# Reading the interface between a minibinder and PsbP

The target is a PsbP protein from Xanthomonadales, possibly a single domain of it: MFARPILALLTLFGAASAVAAADYSLNDGIVTFNAPDDWPVIMQMTEGSPQVVAFQVKDPADSGTDEASRVSVTTRKLDDAQAFQAFVSTSMEKARQTPGYESENGPDGSSSLRYSGLNAKTRYKYRESYFFQNGIGVQLRCAHPVLKNTSAAWLAAFDRGCEQVAASLQRK

The starting design is an 84-residue minibinder: MASIAEVILEAIREAVQAEPVDDSEEFKASIREWAKEAKKQGLTIKEALKEFMKEHNLELVDPDGGGSELEKIVEYIEKVVKEQ

In silico complex, binder last:
């Protein structure tokens, strides 16, 4: 019979999981994505427009100050592709007006906007990607502070998680 | 044009997420109008935020408990209101 294995297995293995993914749905299933299942959700708004799911991705180098590494997926209803292009253009202009803005896109900056800038007194690195799905504009933003002791391993994992979310949005 | 819900969500994102701060006077004026309307209804900014979050089914998780994320949002909005 089977009463005992259930108590030991599932929830405990969530702590041991490495690369397992969790699925998310916004706008009545029009927007779906997945993210690493060890990224805790810190904010969600899943009715109306706009909608959001935001994650805190803790950097062990973070001393517990106001500096936080975050990933968010935000959606909004947009009437057509023209409204989407206006939304993207406005968002990019806002990014360029960030205090201390420095572009970090390569020569062929392809599918995402990469930049750094100041939030309060801390430099952050940002990666933003935009998608349009059946009348829903989607913004993925991945942000982390530039800290002295952030490990290369943590940065690589953060970037892989951000790319995982982006790829799952693009697969649409 | 951004709706009031979009402006308040963006203010929340700027306060509790690592978001670029919107320094435009149009954005700040929208926040001030929202806050002014809340005050006319006899609400504090905190009370109005709680009503906004309930109406939009917005949930925040405090990493350390105790409502610290809501207080960050309140402080940000109060700063914008005080700047004028």
């Amino acid at each position: 019979m089977f009463a005992r294995p259930i108590l030991a297995l599932l929830t405990l293995f969530g702590a041991a999981s490495a690369v397992a993914a969790a699925d998310y749905s916004l706008n009545d299933g029009i927007v779906t994505f997945n993210a690493p299942d060890d990224w805790p959700v810190i904010m969600q708004m899943t009715e109306g427009s706009p909608q959001v799911v935001a994650f805190q991705v803790k950097d062990p180098a973070d001393s517990g100050t106001d500096e936080a590494s975050r990933v968010s997926v935000t959606t909004r209803k947009l009437d057509d592709a023209q409204a989407f292009q206006a939304f993207v253009s406005t968002s990019m202009e806002k990014a360029r007006q960030t205090p201390g803005y420095e572009s970090e896109n390569g020569p062929d900056g392809s599918s995402s906007l990469r930049y750094s800038g100041l939030n309060a007194k801390t430099r952050y690195k940002y990666r933003e990607s935009y998608f349009f799905q059946n009348g829903i504009g989607v913004q993925l933003r991945c942000a982390h502070p530039v800290l002295k002791n952030t490990s290369a391993a943590w940065l690589a994992a953060f970037d892989r998680g951000c790319e995982q979310v982006a790829a799952s949005l693009q697969r649409k | 044009m951004a709706s009031i819900a979009e402006v308040i969500l963006e203010a929340i994102r700027e306060a509790v997420q690592a978001e670029p701060v919107d320094d435009s006077e149009e954005f700040k004026a929208s926040i001030r109008e929202w806050a002014k309307e809340a005050k006319k209804q006899g609400l504090t900014i905190k009370e109005a935020l709680k009503e906004f979050m309930k109406e939009h089914n917005l949930e925040l998780v405090d990493p350390d408990g105790g409502g610290s994320e809501l207080e960050k949002i309140v402080e940000y909005i109060e700063k914008v209101v005080k700047e004028q």

The site lies mostly on the target's β-strands. Target I42, M43 and M45 form a nonpolar patch, beside which the binder's E59 to V61 pair with the target's backbone. The binder's first helix runs past target R70, R76 and K94, and the loop after it reaches target Y115, N119, Y124, Y126 and R141.

Every structure and outcome here is computed by a predictive model, and no binding has been measured. Each mutant carries one change and is compared with the template, meaning the best design so far.

## The end of the first helix

E19M leaves predicted binding about the same. In the template, this loop glutamate forms a salt bridge with target R141 and a backbone hydrogen bond with target N119. Methionine gives up both, but still lies against R141 and also reaches target Y126. The added packing may offset the lost polar contacts. The template keeps E19.

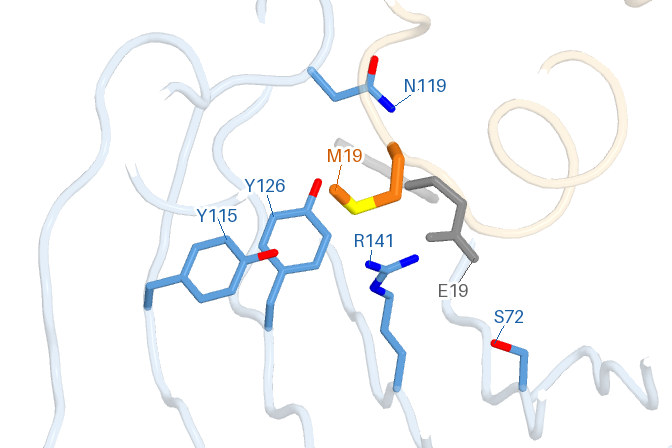
E19M near target N119, Y126 and R141, with the old side chain in gray, the new one in orange and target residues in blue. These views use one predicted model apiece and draw its polar contacts as dashes; the text follows the consensus of the predictions, so the two can differ.

Q17V makes no appreciable difference to predicted binding. The glutamine, on the first helix, only grazes target M43, A54, R70 and S72. Valine stays at the fringe of those residues and of target A143, so a short nonpolar side chain seems to offer little here. The change is not kept.

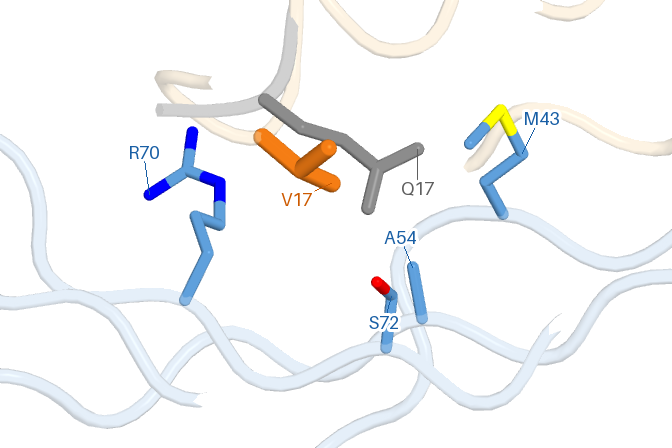
Q17V among target M43, A54, R70 and S72.

## The paired strand and its approach

With L58R, predicted binding is far weaker. The leucine sits in the loop just before the binder's strand and rests on target M43 and M45. The mutant cannot be placed reliably on the target, so its contacts are unknown. A reasonable inference is that a long, charged side chain is costly to bury against methionines. L58 stays.

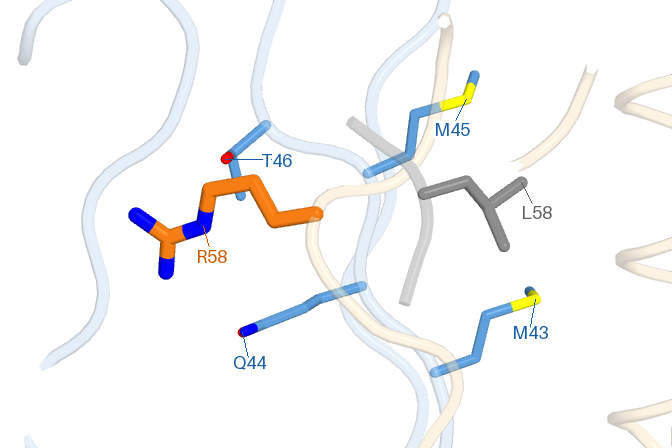
L58R overlaid on the template's pose, beside target M43, Q44, M45 and T46.

V61K has essentially no effect on predicted binding. Like valine, lysine pairs its backbone with that of target I42 and leans against the same residue. Strand pairing uses main-chain atoms, and the hydrocarbon stem of lysine can probably stand in for valine. The template retains V61.

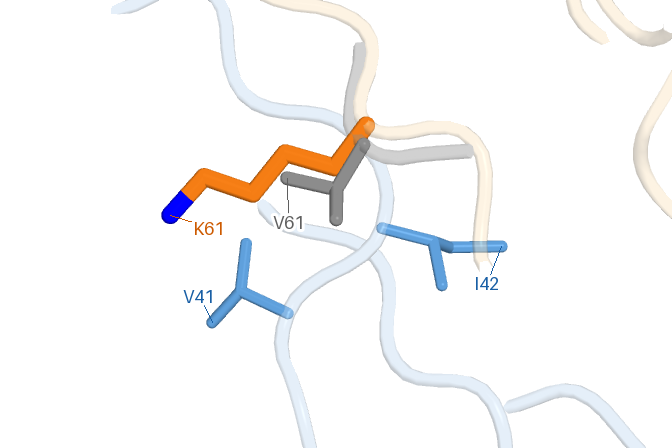
V61K next to target V41 and I42.

Predicted binding holds about level with L58I. Isoleucine keeps the contact with target M45 but loses the one with M43, while binder E10 switches its salt bridge from target K94 to R76. Taken with the arginine mutant, this suggests that nonpolar character matters more than exact shape at position 58. The change is set aside.

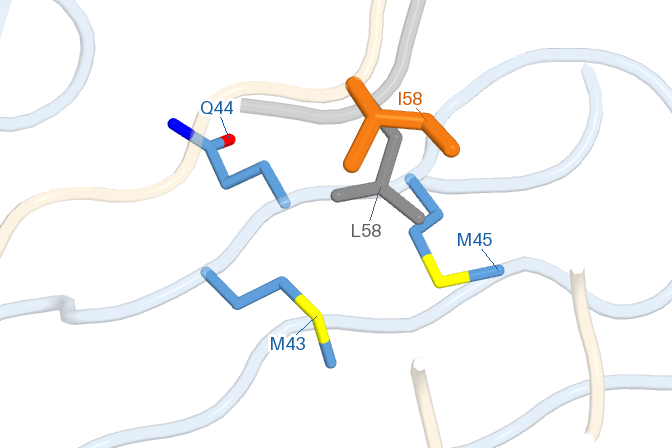
L58I alongside target M43, Q44 and M45.

## Along the first helix and its loop

L9K gives stronger predicted binding. The leucine lies against target M45 and P50, and lysine preserves both contacts while adding a hydrogen bond to the backbone of target E47. Its long stem and polar tip plausibly suit the rim of a nonpolar patch. Neighbors may contribute too, as binder I12 now meets target M45 and binder R13 meets target M43. This mutant becomes the template.

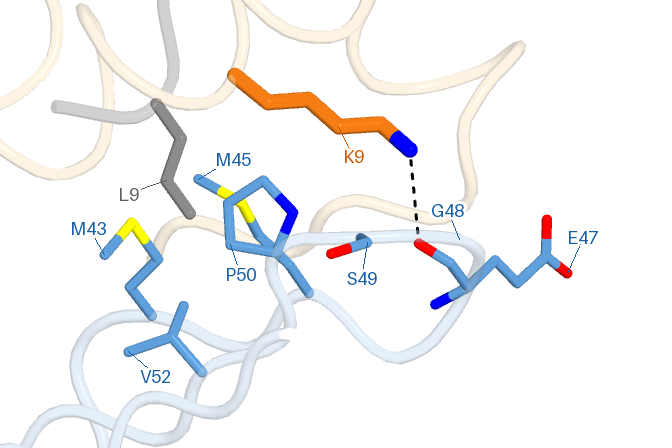
L9K with target M43, M45, E47 and P50.

Q17L makes predicted binding stronger. In the current template, the glutamine hydrogen-bonds to target S72 and, through its backbone, to target R141. Leucine drops those bonds, remains against S72 and settles onto target M43. Since valine made no difference in the earlier template, the benefit probably requires reach as well as nonpolar character. L17 is carried forward with K9.

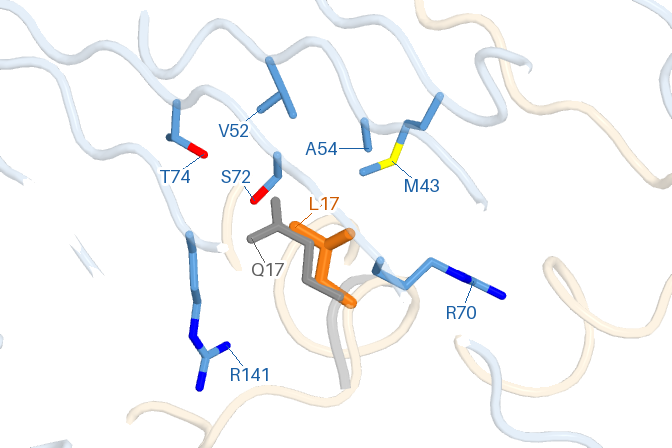
Q17L surrounded by target M43, A54, R70, S72 and R141.

After E19S, predicted binding is practically unchanged. Serine replaces the glutamate's salt bridge and packing against target R141 with a hydrogen bond to the same arginine. Both serine and methionine are tolerated, so the charge pair appears dispensable, however attractive it looks in a structure. E19 remains in the template.

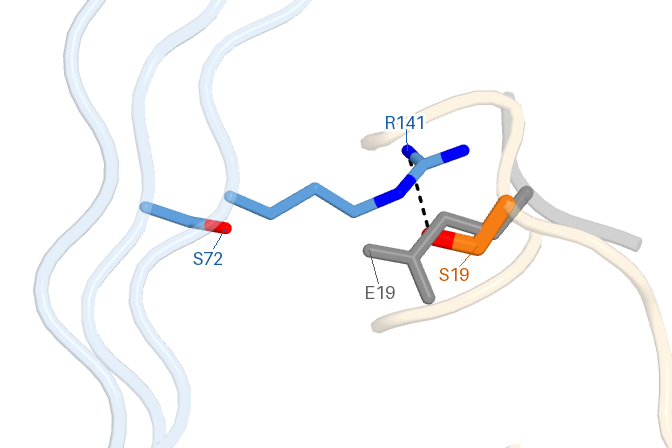
E19S near target S72 and R141.

The E10Q mutant has stronger predicted binding. The glutamate forms a salt bridge with target R76, whereas glutamine merely brushes target K94, so local contacts do not explain the gain. Farther along, binder L17 gains target A54 and R70, and binder A18 gains target Y124, although binder K9 loses its hydrogen bond to target E47. Releasing the salt bridge may let the helix seat differently. Q10 joins the template.

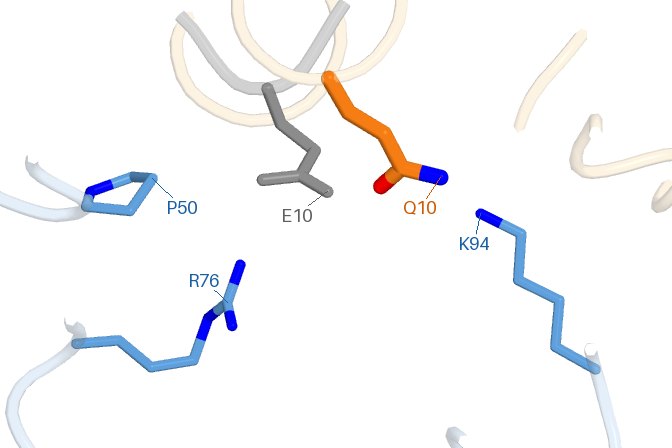
E10Q with target P50, R76 and K94.

## Around the target's methionine patch

L60F makes predicted binding much weaker. Both leucine and phenylalanine reach from the binder's strand to target M43, but in the mutant binder V16 loses its own contact with that methionine. Binder N57 also moves its hydrogen bond from target E47 to T46. The rigid ring may crowd a shared surface, though these modest shifts do not fully explain so large an effect. L60 is retained.

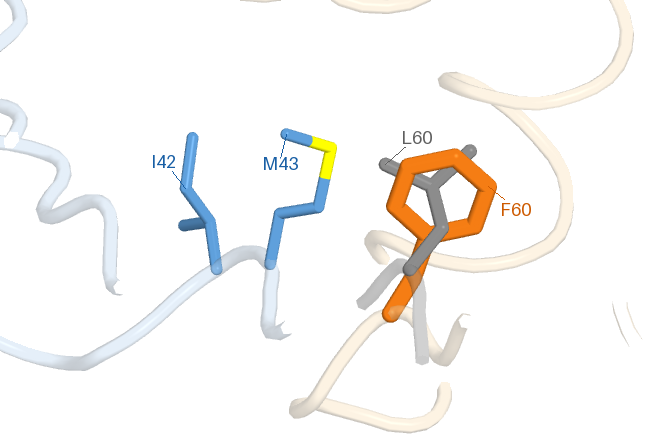
L60F beside target I42 and M43.

Predicted binding is far weaker with V61P. Proline still touches target I42, but the backbone hydrogen bond to it disappears. Proline has no amide hydrogen to donate and restricts the backbone, which likely explains why it disrupts a pairing that lysine preserves. Across the interface, binder P20 also loses target Y115 and Y126. The change is discarded.

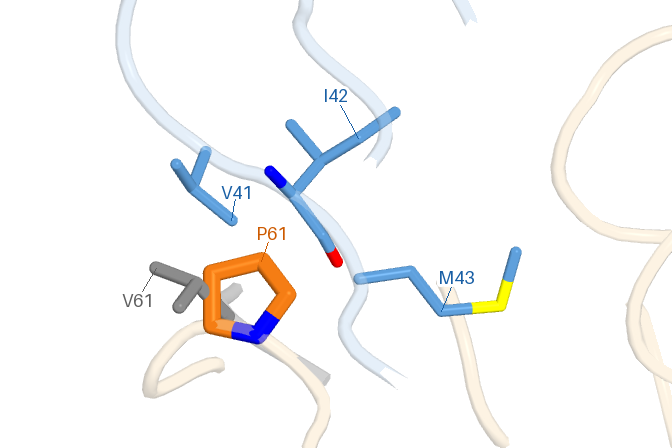
V61P alongside target V41, I42 and M43.

N57G leaves predicted binding roughly where it was. The loop asparagine lies against target E47 and hydrogen-bonds to it, while glycine only skims target Q44 through E47. That bond apparently adds little, as is common when water can satisfy the same polar groups. The template keeps N57.

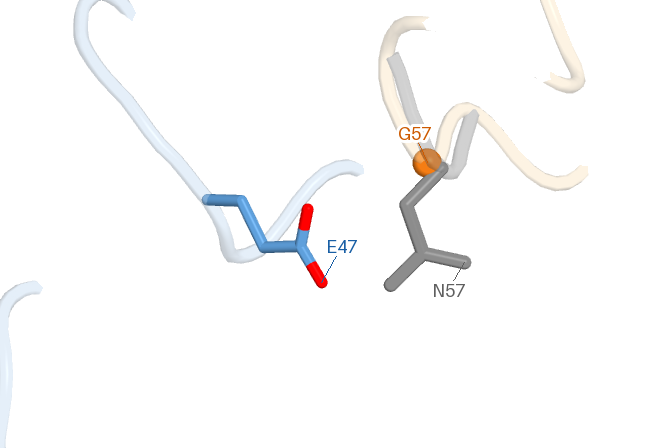
N57G next to target E47.

I12R results in much weaker predicted binding. The isoleucine extends from the first helix onto target M43. No dependable placement emerges for the mutant, leaving no new contacts to interpret. As at binder position 58, the likely difficulty is a bulky, charged group facing a nonpolar surface. I12 stays.

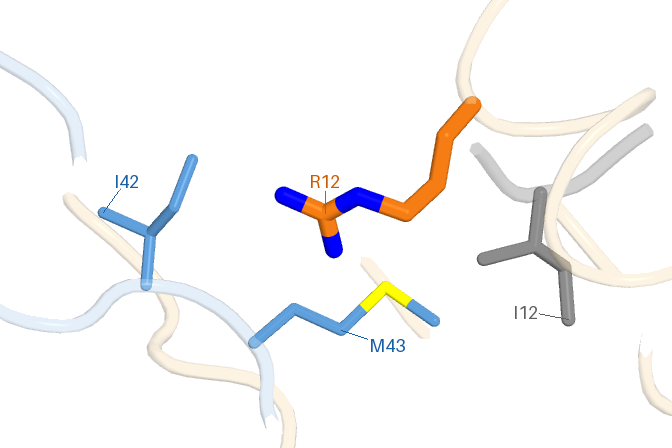
I12R near target I42 and M43.

## The helices and the target's polar flank

With Q10L, predicted binding is weaker. Where glutamine hardly engages the target, leucine rests on target P50, and binder L17 loses its contacts with target M43 and A54. Glutamate and leucine each find a partner, yet both fare worse than glutamine. Perhaps holding on at position 10 draws the helix away from better packing near its end. Q10 is kept.

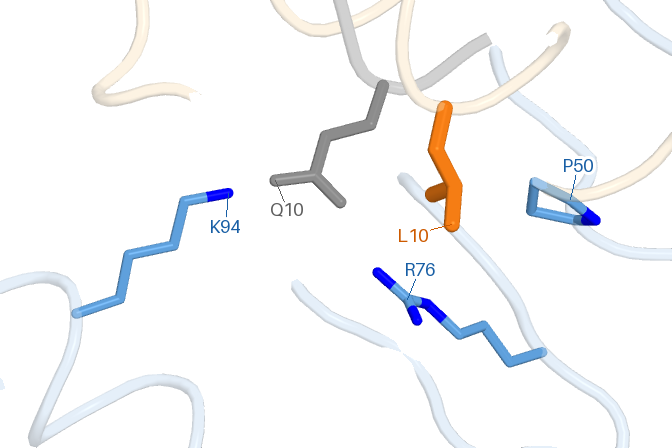
Q10L with target P50, R76 and K94.

A18S leads to far weaker predicted binding. The loop alanine nestles against target Y124, with its backbone hydrogen-bonded to target N119 and Y126. Serine retains only the bond to N119. The added hydroxyl presumably disturbs a close fit in which a small nonpolar side chain helps position the backbone. The template keeps A18.

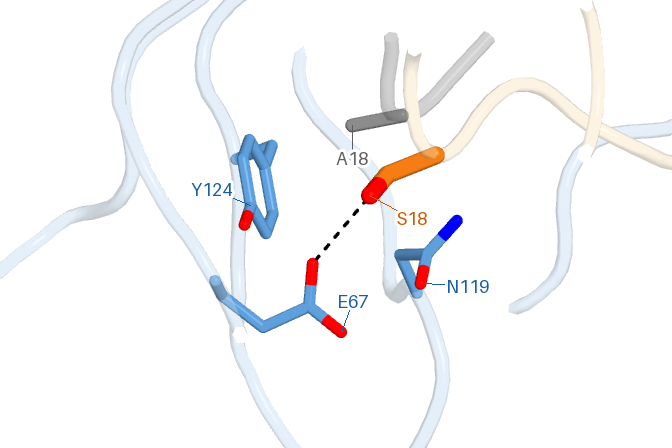
A18S beside target E67, N119 and Y124.

The L17N mutant shows weaker predicted binding. Leucine spans target M43, A54 and R70, but asparagine keeps only R70. The two side chains are similar in size, so the result supports the inference that position 17 benefits from nonpolar surface that reaches the target's methionine. L17 remains.

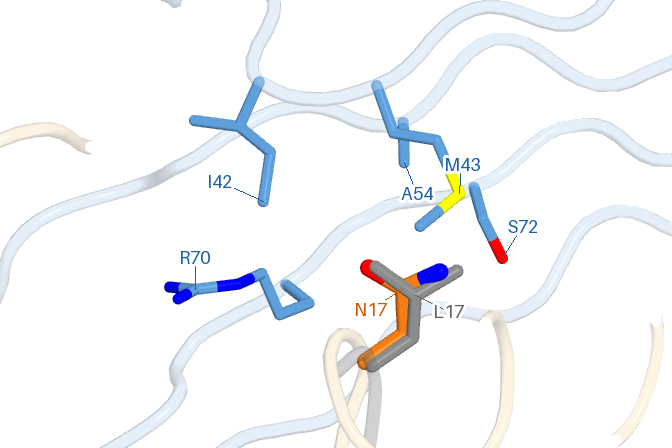
L17N among target M43, A54, R70 and S72.

K72H makes predicted binding weaker. This lysine, on the binder's fourth helix, lies against target D66 and near the like charge of target R70. Histidine hydrogen-bonds to D66, but binder A18 and E19 lose their backbone bonds to target N119, and E19 loses its salt bridge with target R141. The cost may come from that disturbed loop or from having less positive charge beside D66. The change is not adopted.

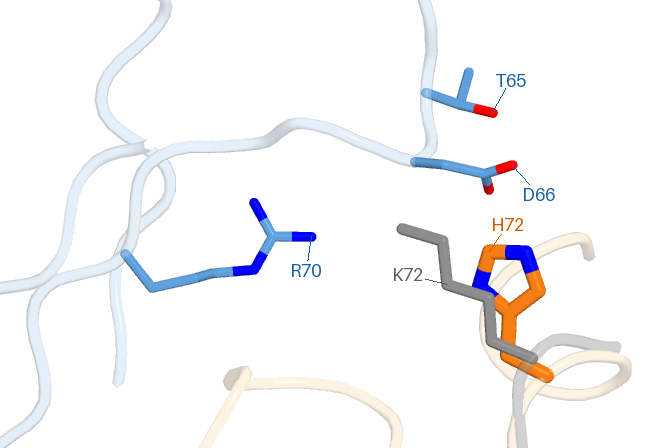
K72H near target T65, D66 and R70.

## The whole interface

The best design combines L9K, E10Q and Q17L. Its predicted binding is far stronger than that of the starting design, and its interface is modelled with confidence.

Its sequence is: MASIAEVIKQAIREAVLAEPVDDSEEFKASIREWAKEAKKQGLTIKEALKEFMKEHNLELVDPDGGGSELEKIVEYIEKVVKEQ

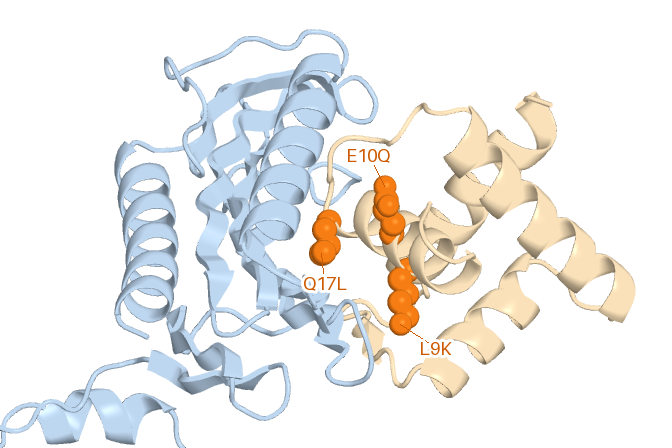
The final complex, with the target in pale blue, the binder in pale orange and the side chains changed by L9K, E10Q and Q17L as orange spheres.

The predictions favor a binder that covers target M43 and M45 with aliphatic side chains, here I12, V16, L17, L58 and L60. Leucine is the best residue tried at binder position 17, and either leucine or isoleucine serves at 58. Arginine at 12 or 58 and phenylalanine at 60 are strongly disfavored. At the rim of this patch, binder position 9 does better with lysine than with leucine.

They also favor intact backbone hydrogen bonds, from binder E59 and V61 to target Q44 and I42, and from binder A18 to target N119 and Y126. In the binder, that means valine or lysine rather than proline at 61, and alanine rather than serine at 18.

Among the binder's polar positions, the predictions prefer glutamine to glutamate or leucine at 10, and lysine to histidine at 72, while 19 and 57 tolerate the replacements tried. An extra peripheral contact appears to be worth less than keeping the methionine patch covered, the strand paired and the alanine loop seated against the target's tyrosines.